Client: The target is a nucleotidyltransferase from Bacteroidales, and the binder is a nanobody. Residues are numbered straight along each chain.
Target sequence: MKNSIIRILKNYFSTQPIQRAWLFGSVSRGEDGPNSDVDILVEFAPNGQVSLFKHASMMTDLENILKRSVDLVSTGSHIFPWVKENIDNEKILIYERETTR
Starting nanobody sequence: QVQLQESGGGLVQAGGSLRLSCAASGRTLRRLYIGWFRQAPGKEREFVATVHWSDGRTVYADFVKGRFTLSRDNAKNMVYLQMNSLKPEDTAVYYCGANSIYIDSNYPEAYLYWGQGTQVTVSS

Structure prediction before any mutation:
């Protein structure tokens, strides 16, 4: 379950303005079922100029690909401090854009 | 994805009451805040009230406490805003919005899903 989700996410993010992405929540903890939400933290690329429309379209894309509800949270968002601490404690890096040639 | 449809707006005299409804559909709502914002002509969209869908906890803007009550119906996927003691200053387009439970609900710029709005007009 988690390995297939990670493979799908890596492939999708490689085509998007994403610098880094992490799983968190029940999938990252191995506590998910087949209908569990997929919780993803993303750092958008610094020069990507990601709009709210693009952000929402990425969530829609991922829900269509994974056939599960997706929550796509940006590191630049106003995340509650206690939520950020919980995410930081459990998150698993799943994608990082290469910066070297 | 989440679709939101507002209803219940209209013309009402000052001191009157109105009940706004927001029908939510699409994917599961359990990890969302769903709430109300309003926008008067020439002003920015401002927070009114929101409810945490899973547990029913509500947050109200300071200016509406005591006059407006937010509730939800899990079975029907509905959110209701009961507006009492209405004033001409409450005249605005009222929007239903949805946001991740991970994001502070007081920041309207983080809301990804919006309805088309319903007009509320309060005459003196």
Every structure and every effect on binding discussed here is computed by a prediction model; none has been measured in a laboratory. Take Asp104Ser first, in the binder's CDR3 loop. Does this variant bind the target more tightly than the starting design does?

Consultant: No, less tightly, by the prediction. In the starting design, Asp104 forms a backbone-to-backbone hydrogen bond with the target's His78 and rests against its Phe80. The model finds no dependable placement for Ser104, so neither contact can be counted on. Why the smaller side chain should unsettle this spot is not clear from the contacts. The starting design remains the working design.

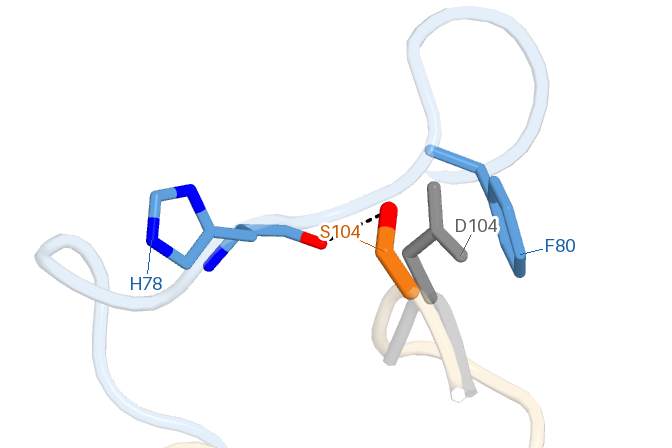
Close-up of Asp104Ser, with the old side chain in gray, the new one in orange and the target's His78 and Phe80 in blue. In every panel, a dashed line is a polar contact in that particular model; the text goes by what most predictions agree on, which may be fewer bonds.

Client: If the binder carried Tyr102Ile, also in CDR3, would its binding to the target get stronger?

Consultant: No, it is predicted to weaken instead. Tyr102 lies against the target's Phe24, Asp39, Asp71, Val73 and Val83, hydrogen-bonds to Asp39, and shares a backbone hydrogen bond with Phe80. Ile102 has no reliable pose. A likely reason is that isoleucine is greasy but has neither the aromatic ring nor the hydroxyl, and this pocket offers both nonpolar and acidic neighbors. The edit is dropped.

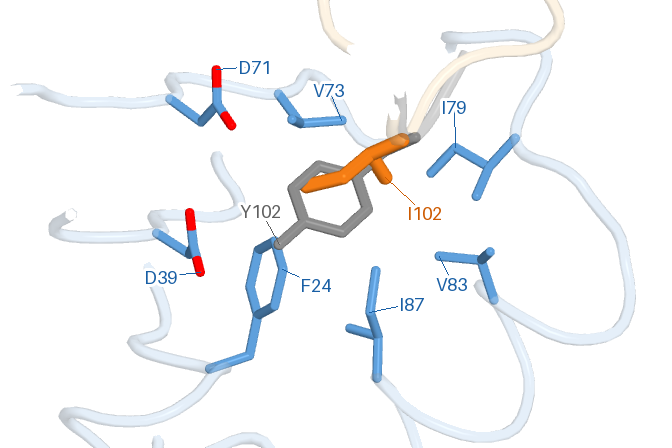
Close-up of Tyr102Ile, with target residues Phe24, Asp39, Asp71, Val73, Ile79, Val83 and Ile87.

Client: Moving to CDR1, does Arg27Tyr tend to improve or spoil binding to the target?

Consultant: It tends to spoil it, according to the model. Arg27 lies along the target's Glu63 and forms a salt bridge with it. Tyrosine has no positive charge to offer that acid, which probably matters here, and its position in the variant is uncertain. Arg27 stays.

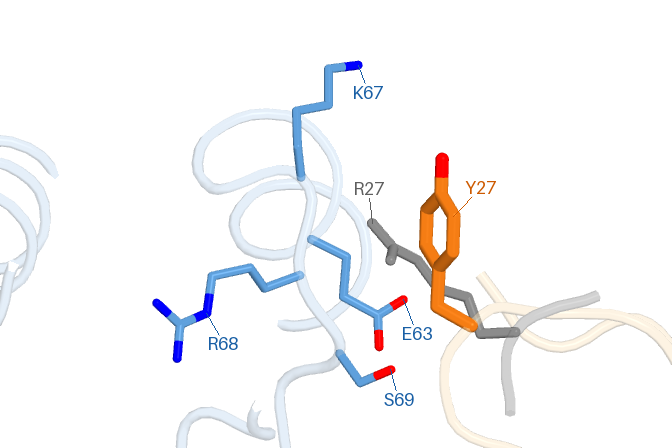
Close-up of Arg27Tyr, with target residues Glu63, Lys67, Arg68 and Ser69.

Client: Back at position 104, would swapping the working design for the Asp104Asn variant improve our hit?

Consultant: No, it's predicted to be a lateral change. Asn104 keeps both the backbone hydrogen bond with His78 and the contact with Phe80. Elsewhere, the binder's Gln1 loses a backbone hydrogen bond to Glu63, at no evident cost. Asparagine is close to aspartate in size but uncharged, so the negative charge seems to count for little here. The working design keeps Asp104.

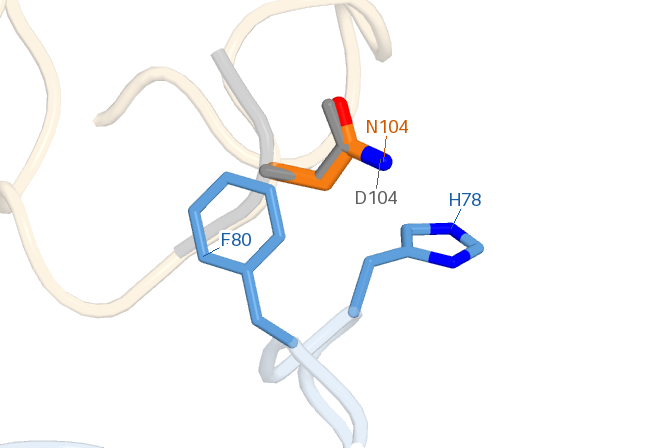
Close-up of Asp104Asn, with target residues His78 and Phe80.

Client: Does the Ile101Val variant, in the same loop, bind more tightly than the working design does?

Consultant: No, just as tightly, in the model's estimate. Ile101 only grazes the target's Phe80, and Val101 has no well-defined contact at all. With so little touching the target, trimming one nonpolar side chain to a slightly smaller one presumably has little to disturb. Ile101 is kept.

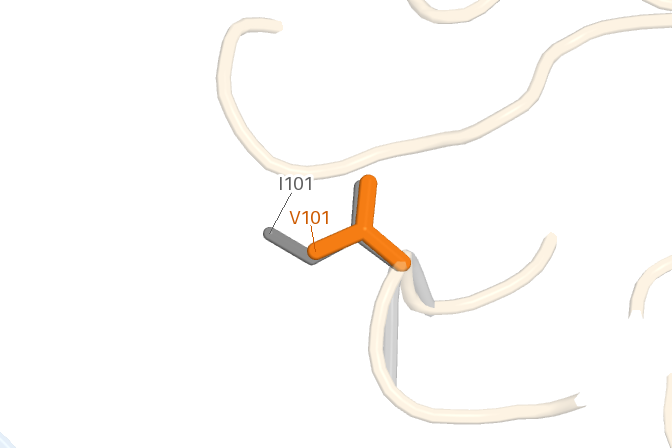
Close-up of Ile101Val, where no target residue is close enough to be drawn.

Client: If the binder carried Ser100Leu, would its binding get stronger?

Consultant: Yes, it is predicted to get stronger. Ser100 hydrogen-bonds to the target's Asp71; Leu100 gives that up and lies against the same residue instead. Around it, Tyr102 gains a hydrogen bond to Asp71 but no longer lies against Asp39, and Tyr113 now covers Ala56 and Met59. Gln1 loses its backbone hydrogen bond to Glu63. The larger, nonpolar side chain may help the loop settle against this surface. Leu100 is carried forward into the working design.

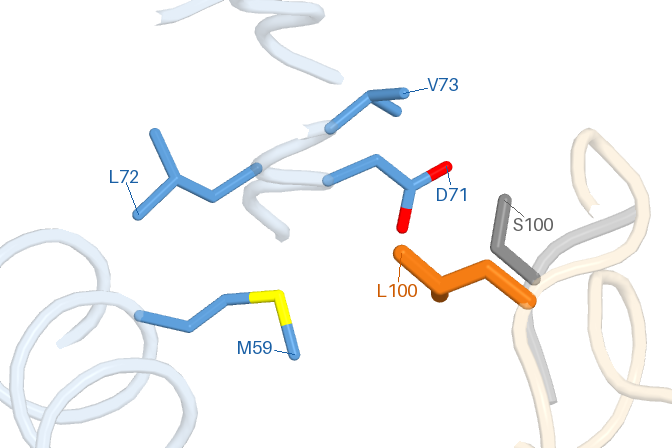
Close-up of Ser100Leu, with target residues Met59, Asp71, Leu72 and Val73.

Client: With Leu100 in place, does Asp104Ser now tend to improve or spoil binding?

Consultant: It still tends to spoil it, the model suggests. This time Ser104 is clearly placed and keeps both the backbone hydrogen bond with His78 and the contact with Phe80. What disappears is the packing of the binder's Tyr33 on Phe80. That loss may contribute, though the contacts at position 104 itself explain nothing. Asp104 stays.

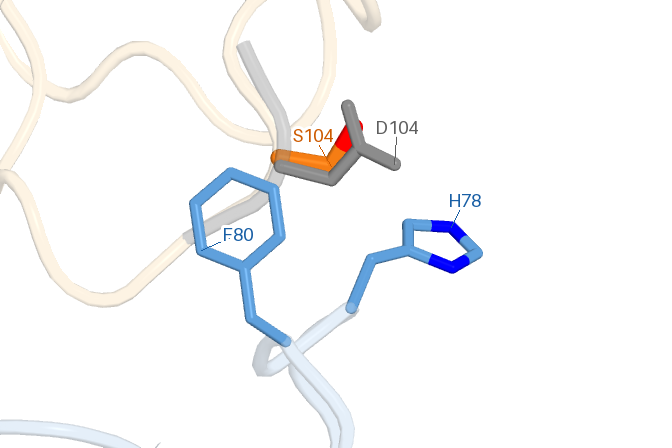
Close-up of Asp104Ser in the Leu100 background, with target residues His78 and Phe80.

Client: Would swapping the working design for the Arg30Asn/Tyr102Phe/Tyr113Leu variant improve our hit?

Consultant: No, a large setback is predicted. Arg30 in CDR1 has a salt bridge with the target's Asp37, Tyr102 combines broad packing with hydrogen bonds to Asp39 and Asp71, and Tyr113 covers Ala56 and Met59. None of the three replacements is placed with confidence. Together they remove a positive charge, a hydroxyl and an aromatic ring, any of which could matter, but the damage can't be assigned to one edit. All three are discarded.

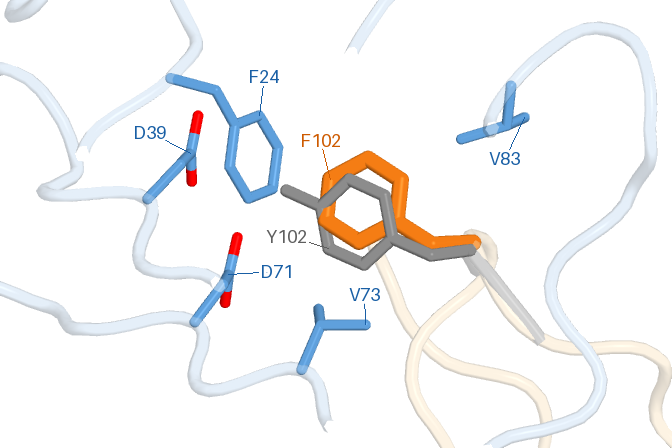
Close-up of Tyr102Phe from this variant, with target residues Phe24, Asp39, Asp71, Val73 and Val83.

Client: Does the Arg27Trp/Arg31Trp/Asp104Leu variant bind more tightly than the working design does?

Consultant: No, far less tightly, by the prediction. In the working design, Arg27 forms salt bridges with Glu63 and Asp71 and a hydrogen bond to Ser69, while Arg31 forms salt bridges with Asp37, Asp39 and Asp71. Asp104 holds its usual place by His78 and Phe80. The model can't position any of the new side chains. Giving up two positive charges facing a cluster of acids is a plausible cause, but the edits are not separated. The working design is unchanged.

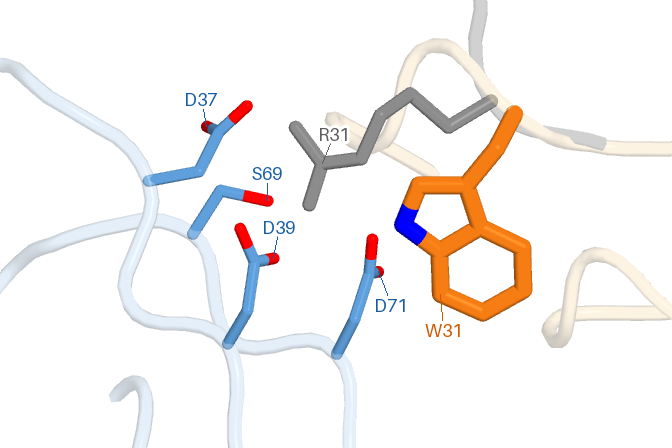
Close-up of Arg31Trp, with the variant laid onto the earlier design's pose and target residues Asp37, Asp39, Ser69 and Asp71 shown.

Client: If the binder carried Tyr113Phe, near the end of CDR3, would its binding get stronger?

Consultant: No, binding is expected to stay about the same. Phe113 covers Ala56 and Met59 just as Tyr113 does, and Leu100 picks up a contact with Met59. The aromatic ring is retained, and the missing hydroxyl had no recorded hydrogen bond to the target, which fits the even result. Tyr113 remains for now.

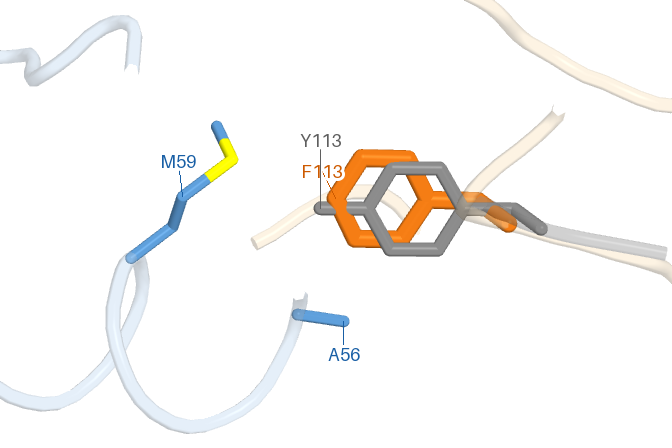
Close-up of Tyr113Phe, with target residues Ala56 and Met59.

Client: Does Tyr33Phe, in CDR1, tend to improve or spoil binding to the target?

Consultant: It tends to spoil it badly, the model predicts. Tyr33 rests on the target's Phe80, and Phe33 can't be placed reliably. The edit removes only a hydroxyl, and no hydrogen bond from Tyr33 to the target is seen, so the listed contacts don't account for so large a drop. Tyr33 stays.

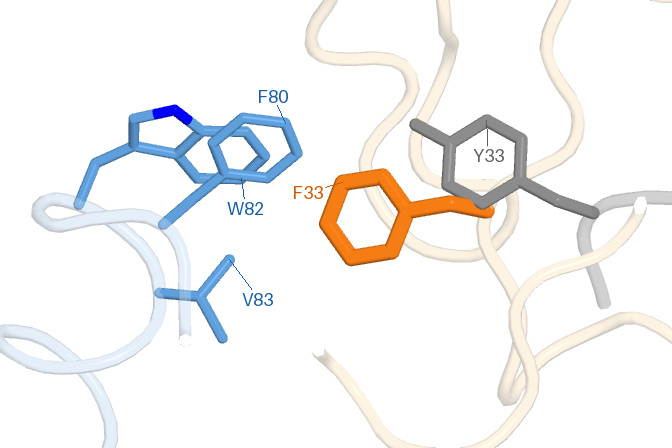
Close-up of Tyr33Phe, with target residues Phe80, Trp82 and Val83.

Client: Would swapping the working design for the Asp104Gln variant improve our hit?

Consultant: Yes, an improvement is predicted. Gln104 keeps the backbone hydrogen bond with His78 and the contact with Phe80, and also lies against His78. Its longer side chain probably allows that extra coverage. The working design now carries Gln104 alongside Leu100.

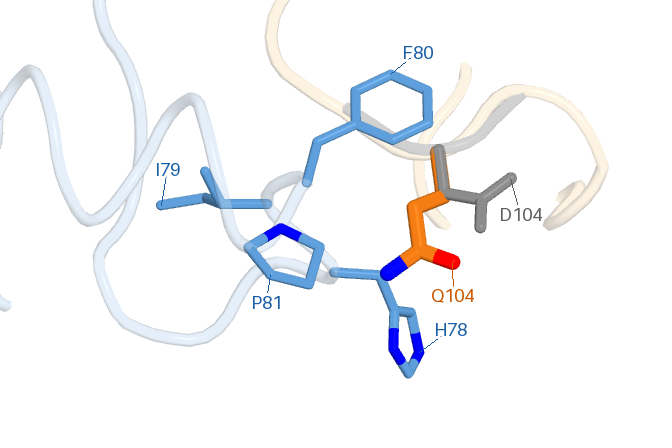
Close-up of Asp104Gln, with target residues His78, Ile79, Phe80 and Pro81.

Client: Does the Tyr33Phe/Gln104Ser/Glu109Gly variant bind more tightly than this new working design does?

Consultant: No, far less tightly, in the model's view. Tyr33 rests on Phe80, Gln104 contacts His78 and Phe80, and Glu109 in CDR3 makes only slight contact with Leu52 and His78. All three replacements lack a dependable pose. Tyr33Phe was already costly by itself, so it may well contribute here, but the shares of the other two remain unknown. Nothing is carried over.

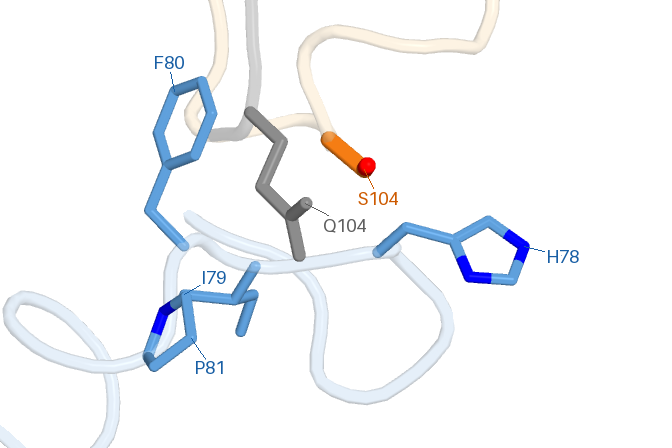
Close-up of Gln104Ser from this variant, with target residues His78, Ile79, Phe80 and Pro81.

Client: If the binder carried Tyr113Phe now that Gln104 is present, would its binding get stronger?

Consultant: No, the prediction is again about the same. In this background Tyr113 touches only Ala56, while Phe113 reaches both Ala56 and Met59. The added contact brings no visible gain, and either aromatic ring seems acceptable. The working design keeps Tyr113.

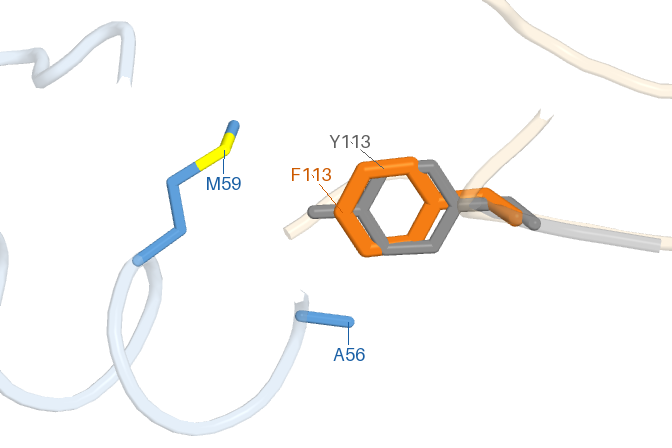
Close-up of Tyr113Phe in the Gln104 background, with target residues Ala56 and Met59.

Client: Does the Asn99Lys/Gln104Ser/Tyr113Phe variant tend to improve or spoil binding?

Consultant: It tends to improve it, and by a large margin, according to the model. Neither Asn99 nor Lys99 has a steady contact with the target. Ser104 keeps the backbone hydrogen bond with His78 and the packing on Phe80, and its side chain adds a hydrogen bond to His78's backbone. Phe113 covers Ala56 and Met59. Nearby, Ser105 now touches His78 and Leu112 reaches Leu52, while Ile103 loses its contacts with Ser77, His78 and Ile79.

Serine at 104 did poorly in the earlier backgrounds, and Phe113 alone made no difference, so the gain may depend on the combination. Lys99 could help through its charge near an acidic surface, but it was not tested alone. All three edits join Leu100 in the working design.

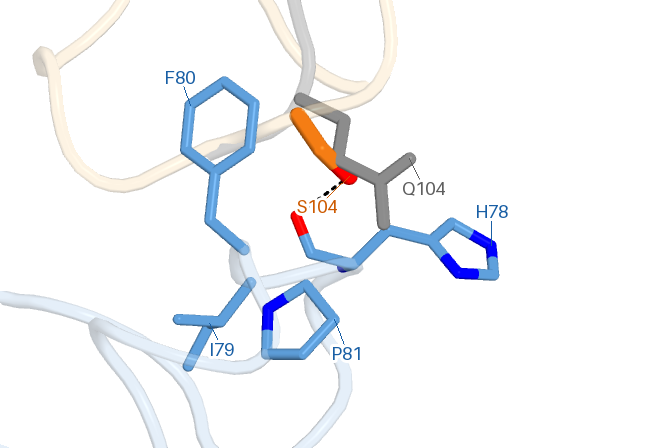
Close-up of Gln104Ser from this variant, with target residues His78, Ile79, Phe80 and Pro81.

Client: Would swapping the working design for the Leu100Ser/Tyr102Phe/Ser104Asp variant improve our hit?

Consultant: No, a large setback is predicted. Leu100 lies on Met59 and Asp71; Ser100 has just a hydrogen bond to Asp71. Phe102 keeps the packing and the backbone hydrogen bond with Phe80 but loses the hydrogen bonds to Asp39 and Asp71. Asp104 loses the side-chain hydrogen bond to His78's backbone, and Arg27 drops its salt bridge with Asp71. Less nonpolar cover and fewer polar contacts both fit the result, without showing which edit costs most. The working design stands.

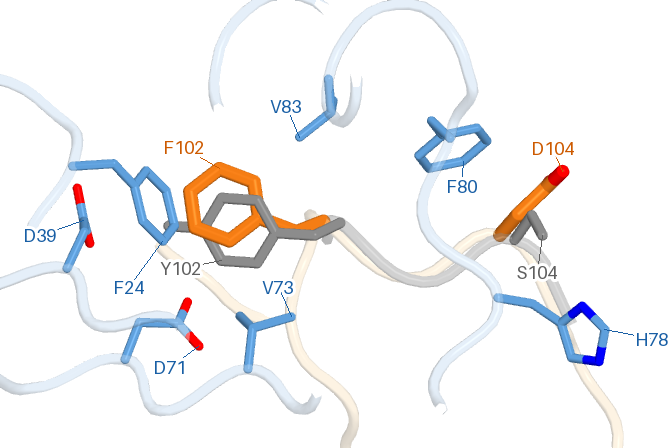
Close-up of Tyr102Phe and Ser104Asp, with target residues Phe24, Asp39, Asp71, Val73, His78, Phe80 and Val83.

Client: Does the Tyr102Trp variant bind more tightly than the working design does?

Consultant: No, far less tightly, by the prediction. Trp102 still packs on Phe24, Val73 and Val83 and keeps the backbone hydrogen bond with Phe80. It loses the hydrogen bonds to Asp39 and Asp71, along with the packing on Asp71. A large aromatic ring is evidently not enough here; tyrosine's hydroxyl and more modest size probably both matter. Tyr102 is retained.

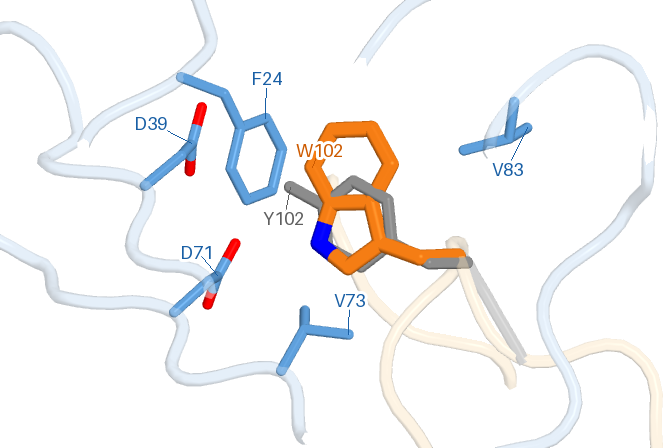
Close-up of Tyr102Trp, with target residues Phe24, Asp39, Asp71, Val73 and Val83.

Client: Which design comes out best overall, and how does it differ from the start?

Consultant: The best is the design with Lys99, Leu100, Ser104 and Phe113, replacing Asn99, Ser100, Asp104 and Tyr113. It is predicted to bind far more tightly than the starting nanobody.
Best nanobody sequence: QVQLQESGGGLVQAGGSLRLSCAASGRTLRRLYIGWFRQAPGKEREFVATVHWSDGRTVYADFVKGRFTLSRDNAKNMVYLQMNSLKPEDTAVYYCGAKLIYISSNYPEAYLFWGQGTQVTVSS

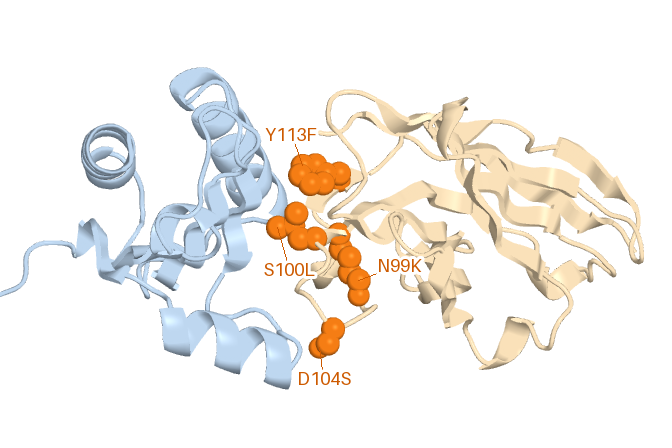
The whole final complex, with the target in pale blue, the binder in pale orange and the side chains that differ from the start as orange spheres.

Client: So what does this target want from a binder?

Consultant: The predictions favor positive charge in CDR1 and a mostly nonpolar, aromatic CDR3 that can also hydrogen-bond. Arg27, Arg30 and Arg31 face the target's acids, Asp37, Asp39 and Asp71. Replacing Arg27 alone is predicted to hurt; the other two were changed only alongside further edits, so their separate worth is less certain. Tyr33 is also best left alone, though the contacts don't say why.

In CDR3, position 102 favors tyrosine, which fits among Phe24, Val73 and Val83 while hydrogen-bonding to Asp39 and Asp71. Isoleucine and tryptophan each fall short there, and phenylalanine appears only in combinations that fail. Position 100 favors leucine, against Met59 and Asp71. Position 113 accepts tyrosine or phenylalanine over Ala56 and Met59; leucine was tried only in a failing combination.

Position 104 depends on its surroundings. Its backbone hydrogen bond with His78 and its contact with Phe80 recur in the better designs. Glutamine improves on aspartate, asparagine matches it, and serine pays off only alongside Lys99 and Phe113. That makes serine a choice to test in context, and Lys99 a promising edit whose own effect is still unknown.

The changes to avoid are those that strip the arginines' charge or trade Tyr102 for a side chain that only packs.